How can an antibody grip a surface where oily and aromatic side chains lie among charges of both signs? Covering the former is usually favorable, but burying a charge without a partner is costly. That is the problem posed by this site on a cytoplasmic protein from Bacillales.

Target sequence, possibly one domain of the protein: MDVTEFYVSIEPHDVLKLIKTNIVEGSFSGKLIDQYERIIGDQQVVVCILEKYYMRTSNRASLTVTVDNLEGKTKIHAVASGGGEGAFFRFDWGVGNTFVNSVAKALEEFIIK

Starting antibody Fv: VH: QVQLQESGPGLVKPSETLSLTCTVSGFSISDGRWHWVRQAPGKGLEWLGVINFEGESKYNTPFTSRLTISVDTSKNQFSLKLSSVTAADTAVYYCARRRGFPWRHWGQGTLVTVSS VL: EIVLTQSPDFQSVTPKEKVTITCRASQSVIFILHWYQQKPDQSPKLLIKHANKLVSGIPSRFSGSGSGTDFTLTINSLEAEDAATYYCQQSLEDPTTFGQGTKLEIK

Folding the sequences together gives this model.
Amino acid sequence: MDVTEFYVSIEPHDVLKLIKTNIVEGSFSGKLIDQYERIIGDQQVVVCILEKYYMRTSNRASLTVTVDNLEGKTKIHAVASGGGEGAFFRFDWGVGNTFVNSVAKALEEFIIK
Amino acid sequence: QVQLQESGPGLVKPSETLSLTCTVSGFSISDGRWHWVRQAPGKGLEWLGVINFEGESKYNTPFTSRLTISVDTSKNQFSLKLSSVTAADTAVYYCARRRGFPWRHWGQGTLVTVSS
Amino acid sequence: EIVLTQSPDFQSVTPKEKVTITCRASQSVIFILHWYQQKPDQSPKLLIKHANKLVSGIPSRFSGSGSGTDFTLTINSLEAEDAATYYCQQSLEDPTTFGQGTKLEIK
């Protein structure tokens, strides 16, 4: 299981749109499984669930991204799960992008703090 | 420092296949999305397609029947083949790296002339 | 496909003038719009990212503004070296698209 958490300078709804376009369209084998939004006044909570198939290892991974502005600034919590641990470790460390790192890379220009 | 370098023949005969390679240095090919763009003389920029390190590609609609983009992760390179070329395919061809949303790194471009 | 329409196509300008180039998108690109400068025989050079963020090393006379569908590149005091063709690009979704270009010449 792989987790990342960070703050960004854009609103939760715009984060959802950027994640969808960058991960879904950029991955080509990724897809949106579900999205969920709650808006109460100025407060927003957005959850999206993405899935990616890794052809090289024949593994599937899921990514759950929660984005909210409940603290007065936009926080992103992303967790990836699925696939074998061996396949996960082989691809993630020192070489390339994990599924969860794709979220941070998609938004790196907007990361604050 | 990231560098992208296009290489390949500068002259291609009509009906043959245009073939170019982009060599990437300073980053692993697994870190980014890799684009081909061309620019006909005196014209604007035309996107051809994109590939990632897993070999997944997308092509601009007019080129889907003639264009192949491939990646060689062991050589840190990606390549373009455009079949059945005509004079209309004469252009400067650029490779470019997208990381995030902006395209920060472009090759210097290579002119390919399609002529008998 | 998101179409980007630049205005003007061509502008002949006096040094030290303020220059404004617009880019209109056929649908919202939020702020995922970038500006490039291309001089003859050179590759495009990124000037402005995300509508209004100046790239490191680019002179402060360049600025960008806008969001949604309407975007502007501004050069506050044109210098001779700014003679070039300028392109906007949206990279929100594939196919990524470029404006048709705006050529600036110095009088």

All structures and binding effects here are computed, and none is measured in an experiment. Numbering runs sequentially along each chain, not by an antibody scheme. Binder residues are marked heavy or light, and all others belong to the target.

## Round 1

What do two tyrosines, heavy V50Y + heavy K58Y, do to the starting design?

Result: Predicted affinity falls. Both original CDR-H2 residues rest against target F28, and the lysine also hydrogen-bonds to the E25 backbone. The variant cannot be placed reliably, so crowding by the two rings is only a possible cause.

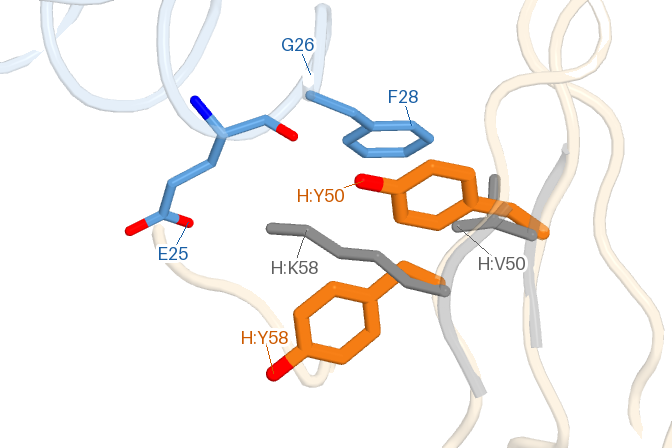
Heavy V50Y + heavy K58Y laid onto the earlier pose near target E25, G26 and F28, with old side chains gray, new ones orange and target residues blue. Each close-up shows one of several predicted models, with close polar atoms joined by dashes; the text follows the consensus of the predictions, so the two can differ.

## Round 2

How does removing a charge with heavy E56Q affect binding?

Result: It brings a predicted loss. This CDR-H2 glutamate touches target F28, hydrogen-bonds to S29 and forms a salt bridge with K52. The new pose is uncertain, but an amide cannot supply that charge pairing.

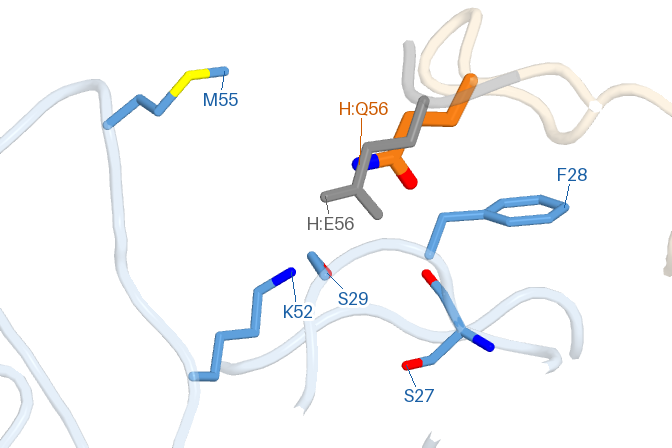
Heavy E56Q beside target F28, S29 and K52.

## Round 3

What follows from reversing a framework charge with light K49D?

Result: Predicted binding is weaker. The lysine makes a salt bridge with target E109. No dependable pose emerges for aspartate, which probably turns attraction into repulsion.

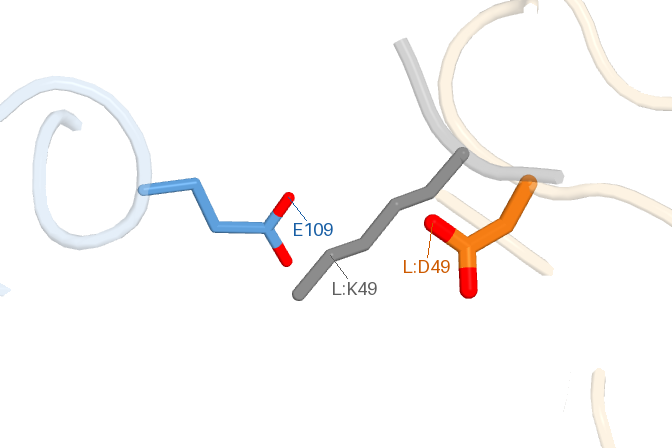
Light K49D beside target E109.

## Round 4

Does heavy P102L, in CDR-H3, make a difference?

Result: Predicted affinity rises, and this variant becomes the running best. Neither residue touches the target consistently, and heavy E56 loses its packing against S29, so the contacts do not explain the gain. Replacing the rigid proline may let the loop settle differently.

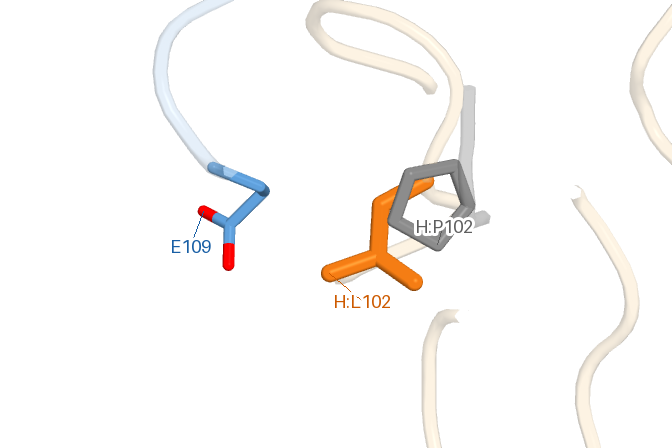
Heavy P102L near target E109.

## Round 5

How does the running best respond to heavy E54F + light K49H?

Result: The predicted loss is large. In CDR-H2, heavy E54 pairs with target K52, while light K49 pairs with E109. Phenylalanine and a mostly neutral histidine probably forfeit both salt bridges, though the pose is unresolved and neither edit is isolated.

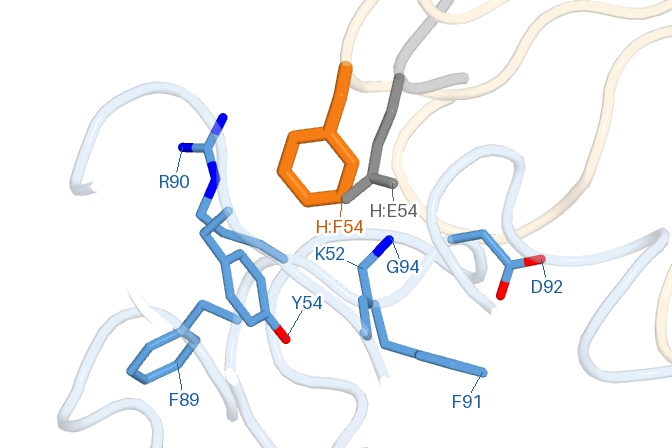
Heavy E54F near target K52, Y54 and D92.

## Round 6

What happens when light E93Q + light D94L removes two acids from CDR-L3?

Result: Predicted binding is stronger, and both edits are carried forward. Light E93 sits near the like-charged target E25, whereas its replacement lies against T21. Light 94 only grazes the target, at G26 before and E25 after. Less repulsion from E25 is a plausible reason, but the credit belongs to the pair.

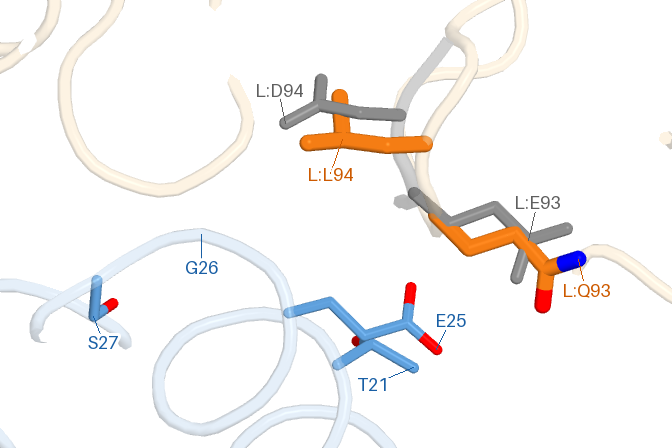
Light E93Q + light D94L near target T21, E25 and G26.

## Round 7

What does a new positive charge in CDR-H2, heavy N52K, bring?

Result: Predicted affinity drops. The asparagine only brushes target D92, while lysine hydrogen-bonds to the S27 backbone and leans on F28. However, heavy R33 loses its hydrogen bonds to N22, and heavy E56 its salt bridge with K52. The new contacts seem to be worth less than those they displace.

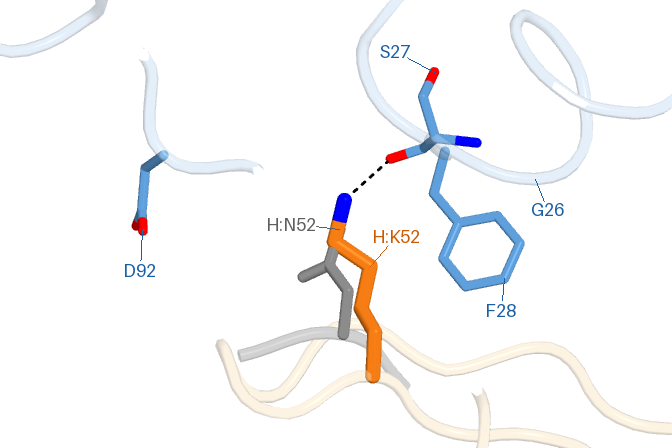
Heavy N52K among target S27, F28 and D92.

## Round 8

How do two larger side chains, heavy S30Y + heavy V50I, fare?

Result: They give a predicted gain and join the running best. In CDR-H1, serine's contacts with target G94 give way to tyrosine packing against W93 and a backbone hydrogen bond to N97. Heavy F53 now meets W93 too, and heavy D31 gains contact with V95 and a salt bridge with K105. Heavy 50 goes from no lasting contact to skimming G26. The aromatic cluster may explain the gain, but neither edit is tested alone.

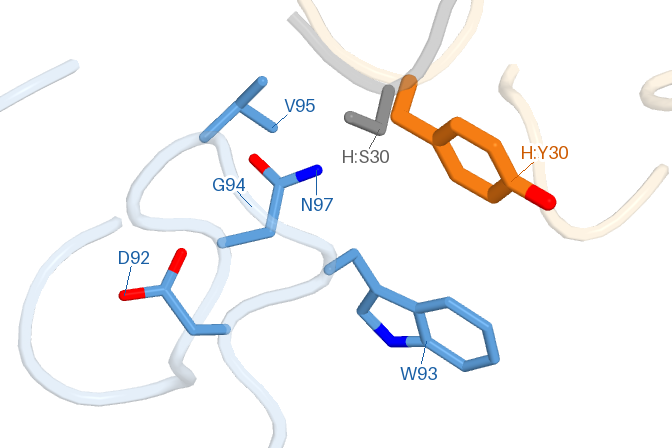
Heavy S30Y beside target W93, G94 and N97.

## Round 9

What comes of the conservative pair heavy F101Y + light I32L?

Result: Predicted binding weakens. The CDR-H3 tyrosine keeps phenylalanine's packing against target L18 and N22, adding hydrogen bonds to their backbones and to T21. But the CDR-L1 leucine holds only L18, where isoleucine also reaches F110, and heavy R33 loses its bond to the N22 backbone. The added bonds may not repay these losses and the burial of a hydroxyl.

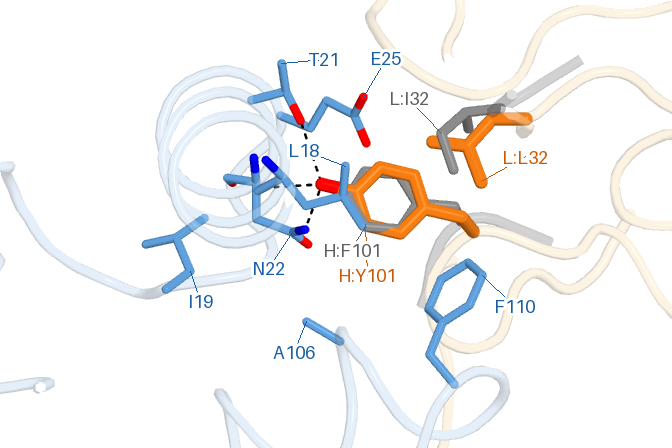
Heavy F101Y + light I32L around target L18, T21, N22 and F110.

## Round 10

What if heavy F101E + light L92Q makes two nonpolar positions polar?

Result: Predicted affinity falls sharply. Heavy F101 covers target L18 and N22, and light L92 covers K17 and T21 on the same helix. The variant has no trustworthy pose, but it probably loses much of that cover and sets a charge against L18.

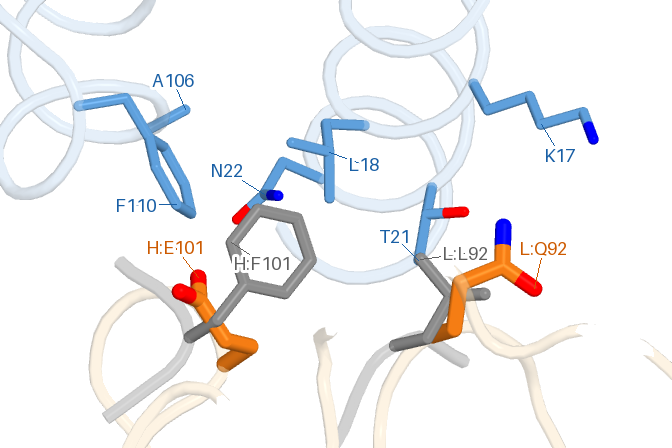
Heavy F101E + light L92Q near target K17, L18, T21 and N22.

## Round 11

What is the effect of light H50K in CDR-L2?

Result: A large predicted loss follows. Histidine lies against target E109 and F110. Lysine could in principle pair with E109, but no reliable arrangement is found. A compact ring may matter more here than a complementary charge.

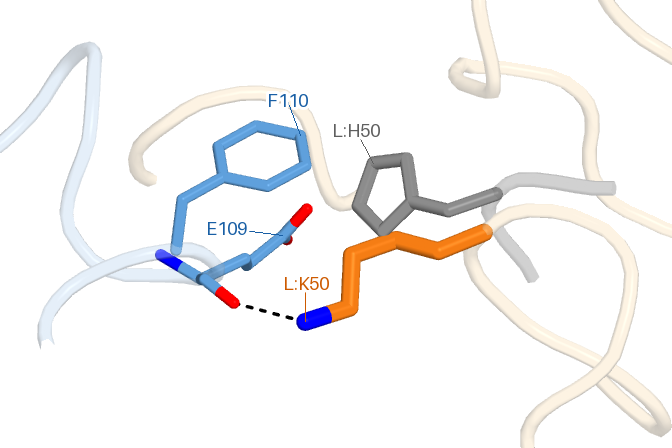
Light H50K beside target E109 and F110.

## Round 12

Where does heavy E56H + light I30K leave the design?

Result: Predicted binding is much weaker. In the running best, heavy E56 hydrogen-bonds to target S29, and light I30 rests on D14 and K17. The new contacts are unknown. Losing the glutamate may hurt, as in round 2, and the lysine may be repelled by K17.

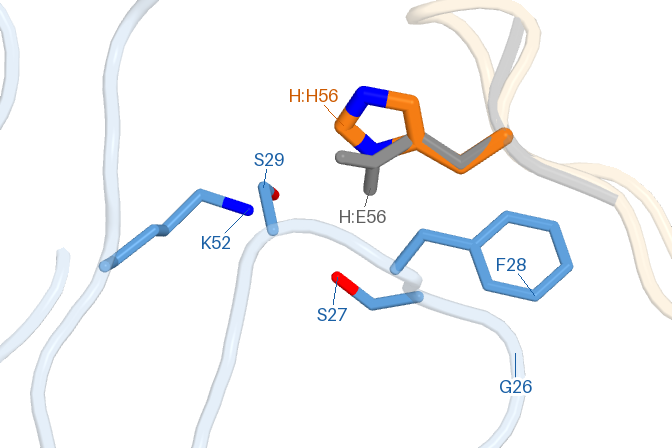
Heavy E56H laid onto the earlier pose near target F28, S29 and K52.

## Round 13

What does shortening two side chains with heavy S28G + heavy E54D do?

Result: Predicted affinity declines. Glycine gives up serine's faint contact with target V95. Aspartate keeps the charge but scarcely reaches K52, suggesting that the salt bridge needs glutamate's length. Heavy D31 also loses its hold on V95 and K105.

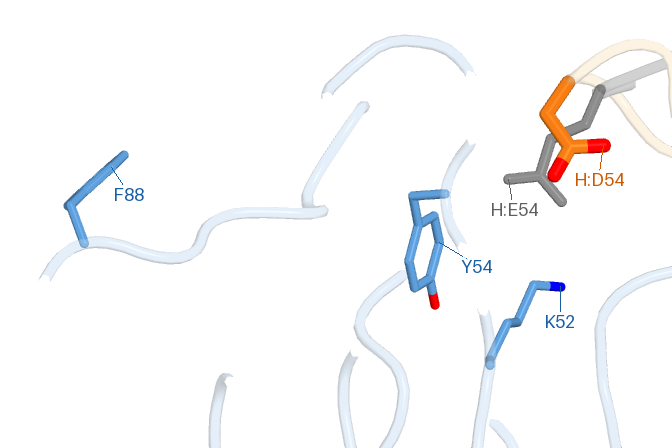
Heavy E54D near target K52, Y54 and F88.

## Round 14

How does heavy R99H, in CDR-H3, compare with the running best?

Result: It produces a large predicted loss. Arginine forms a salt bridge with target E108 despite the nearby positive K105. Histidine manages only a hydrogen bond to E108, and packing at W93, V95 and T21 is reduced. The salt bridge appears to outweigh the repulsion.

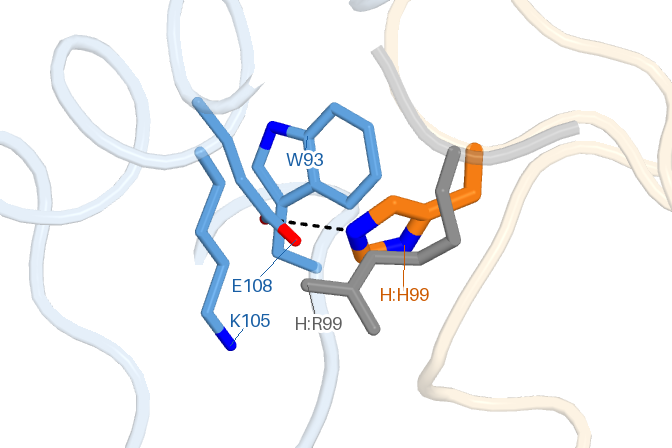
Heavy R99H near target W93, K105 and E108.

## Round 15

What about heavy F53T + heavy R99N?

Result: Predicted binding is weaker. Threonine loses phenylalanine's contact with target W93, asparagine hardly reaches E108, and heavy Y30 lets go of W93 and N97. Both the aromatic cluster and the salt bridge suffer, so either edit could be responsible.

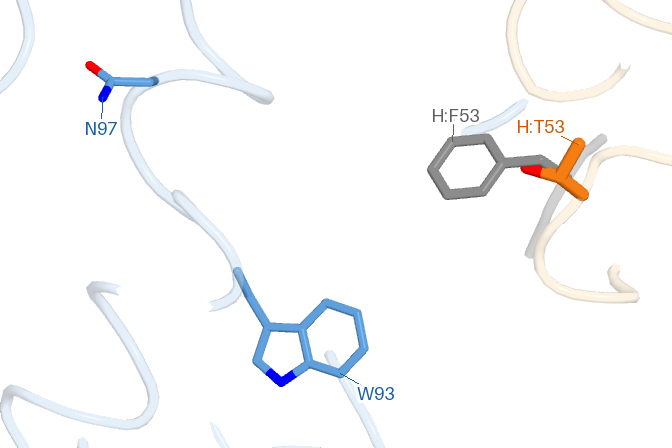
Heavy F53T near target W93 and N97.

## Round 16

Which way does light F31L + light L94V move binding?

Result: The pair gives a predicted loss. In CDR-L1, phenylalanine spans target I10 and F110, while leucine reaches only F110. Light 94 goes from a glancing contact to packing and backbone hydrogen bonding with E25, but heavy-chain contacts with N22, W93 and V95 are lost. The new contacts apparently fail to compensate.

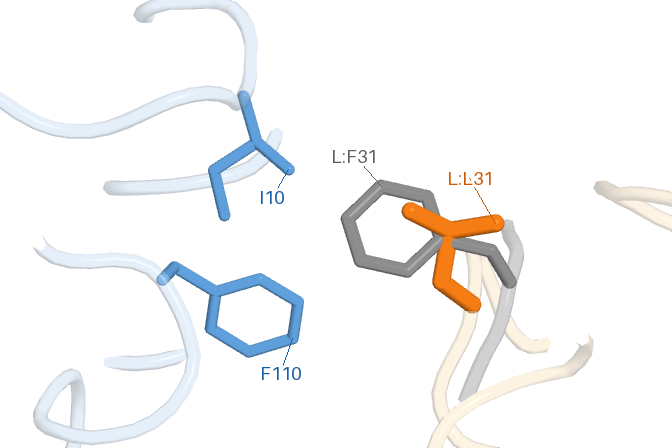
Light F31L beside target I10 and F110.

## Round 17

What happens when heavy L102K adds a charge to CDR-H3?

Result: Predicted affinity falls steeply. Leucine only skims target E109, whereas lysine forms a salt bridge with it. Meanwhile heavy Y30 loses W93 and N97, and heavy D31 loses V95. The new pairing may shift the binder at the expense of CDR-H1.

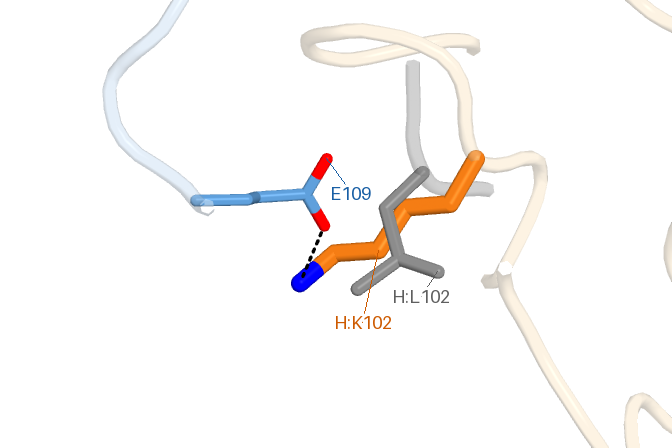
Heavy L102K beside target E109.

## Round 18

How does heavy I50R, in CDR-H2, fare?

Result: Predicted binding is far weaker. A marginal contact with target G26 becomes a marginal one with E25, without a salt bridge. Heavy K58 loses F28, heavy G100 loses N22 and light Q93 loses T21. Together with round 1, this suggests that the position has little room for bulk.

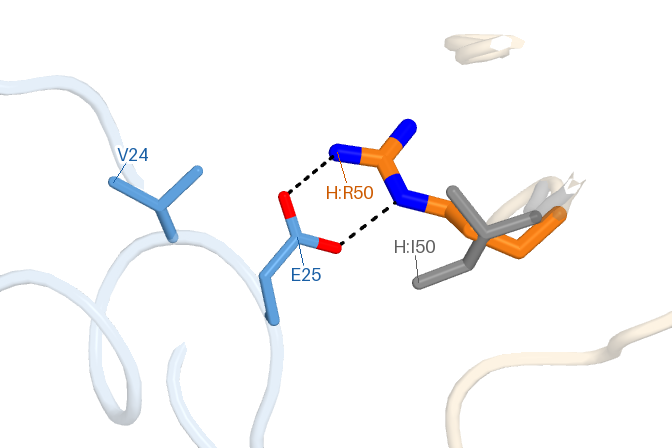
Heavy I50R near target V24 and E25, with the old binder laid onto the new pose.

## What the target wants

The best design is that of round 8, with far stronger predicted binding than the start. It carries heavy S30Y + heavy V50I + heavy P102L + light E93Q + light D94L.

Its sequence: VH: QVQLQESGPGLVKPSETLSLTCTVSGFSIYDGRWHWVRQAPGKGLEWLGIINFEGESKYNTPFTSRLTISVDTSKNQFSLKLSSVTAADTAVYYCARRRGFLWRHWGQGTLVTVSS VL: EIVLTQSPDFQSVTPKEKVTITCRASQSVIFILHWYQQKPDQSPKLLIKHANKLVSGIPSRFSGSGSGTDFTLTINSLEAEDAATYYCQQSLQLPTTFGQGTKLEIK

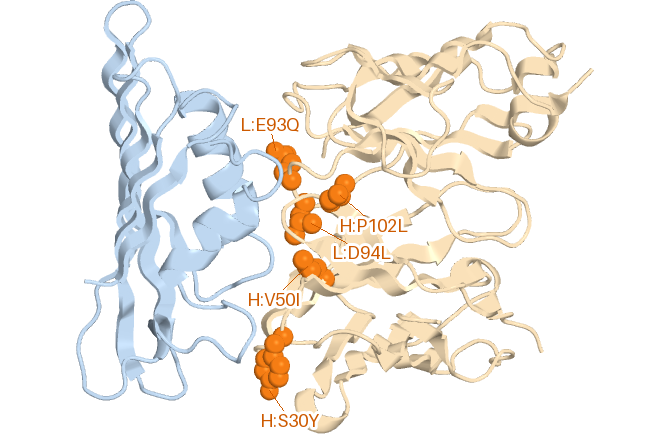
The whole final complex, with the target pale blue, the binder pale orange and side chains that differ from the start as orange spheres.

The predictions favor nonpolar cover for target I10, L18, T21 and F110, supplied by heavy F101 and light F31, I32 and L92, with the ring of light H50 alongside. They also favor aromatics at heavy 30 and 53 around W93. Three charge pairs support this packing: heavy E54 with K52, heavy R99 with E108, and light K49 with E109. Glutamate is preferred at heavy 56 near S29, uncharged residues at light 93 and 94 near E25, and moderate aliphatic ones at heavy 50 and 102. Preferences drawn from paired edits are the less certain ones.

The predictions argue against shortening or neutralizing the salt-bridge partners, making the nonpolar cover polar, and adding long positive side chains at heavy 50, 52 or 102 or light 50. An extra hydrogen bond or salt bridge can accompany a predicted loss when established contacts give way elsewhere.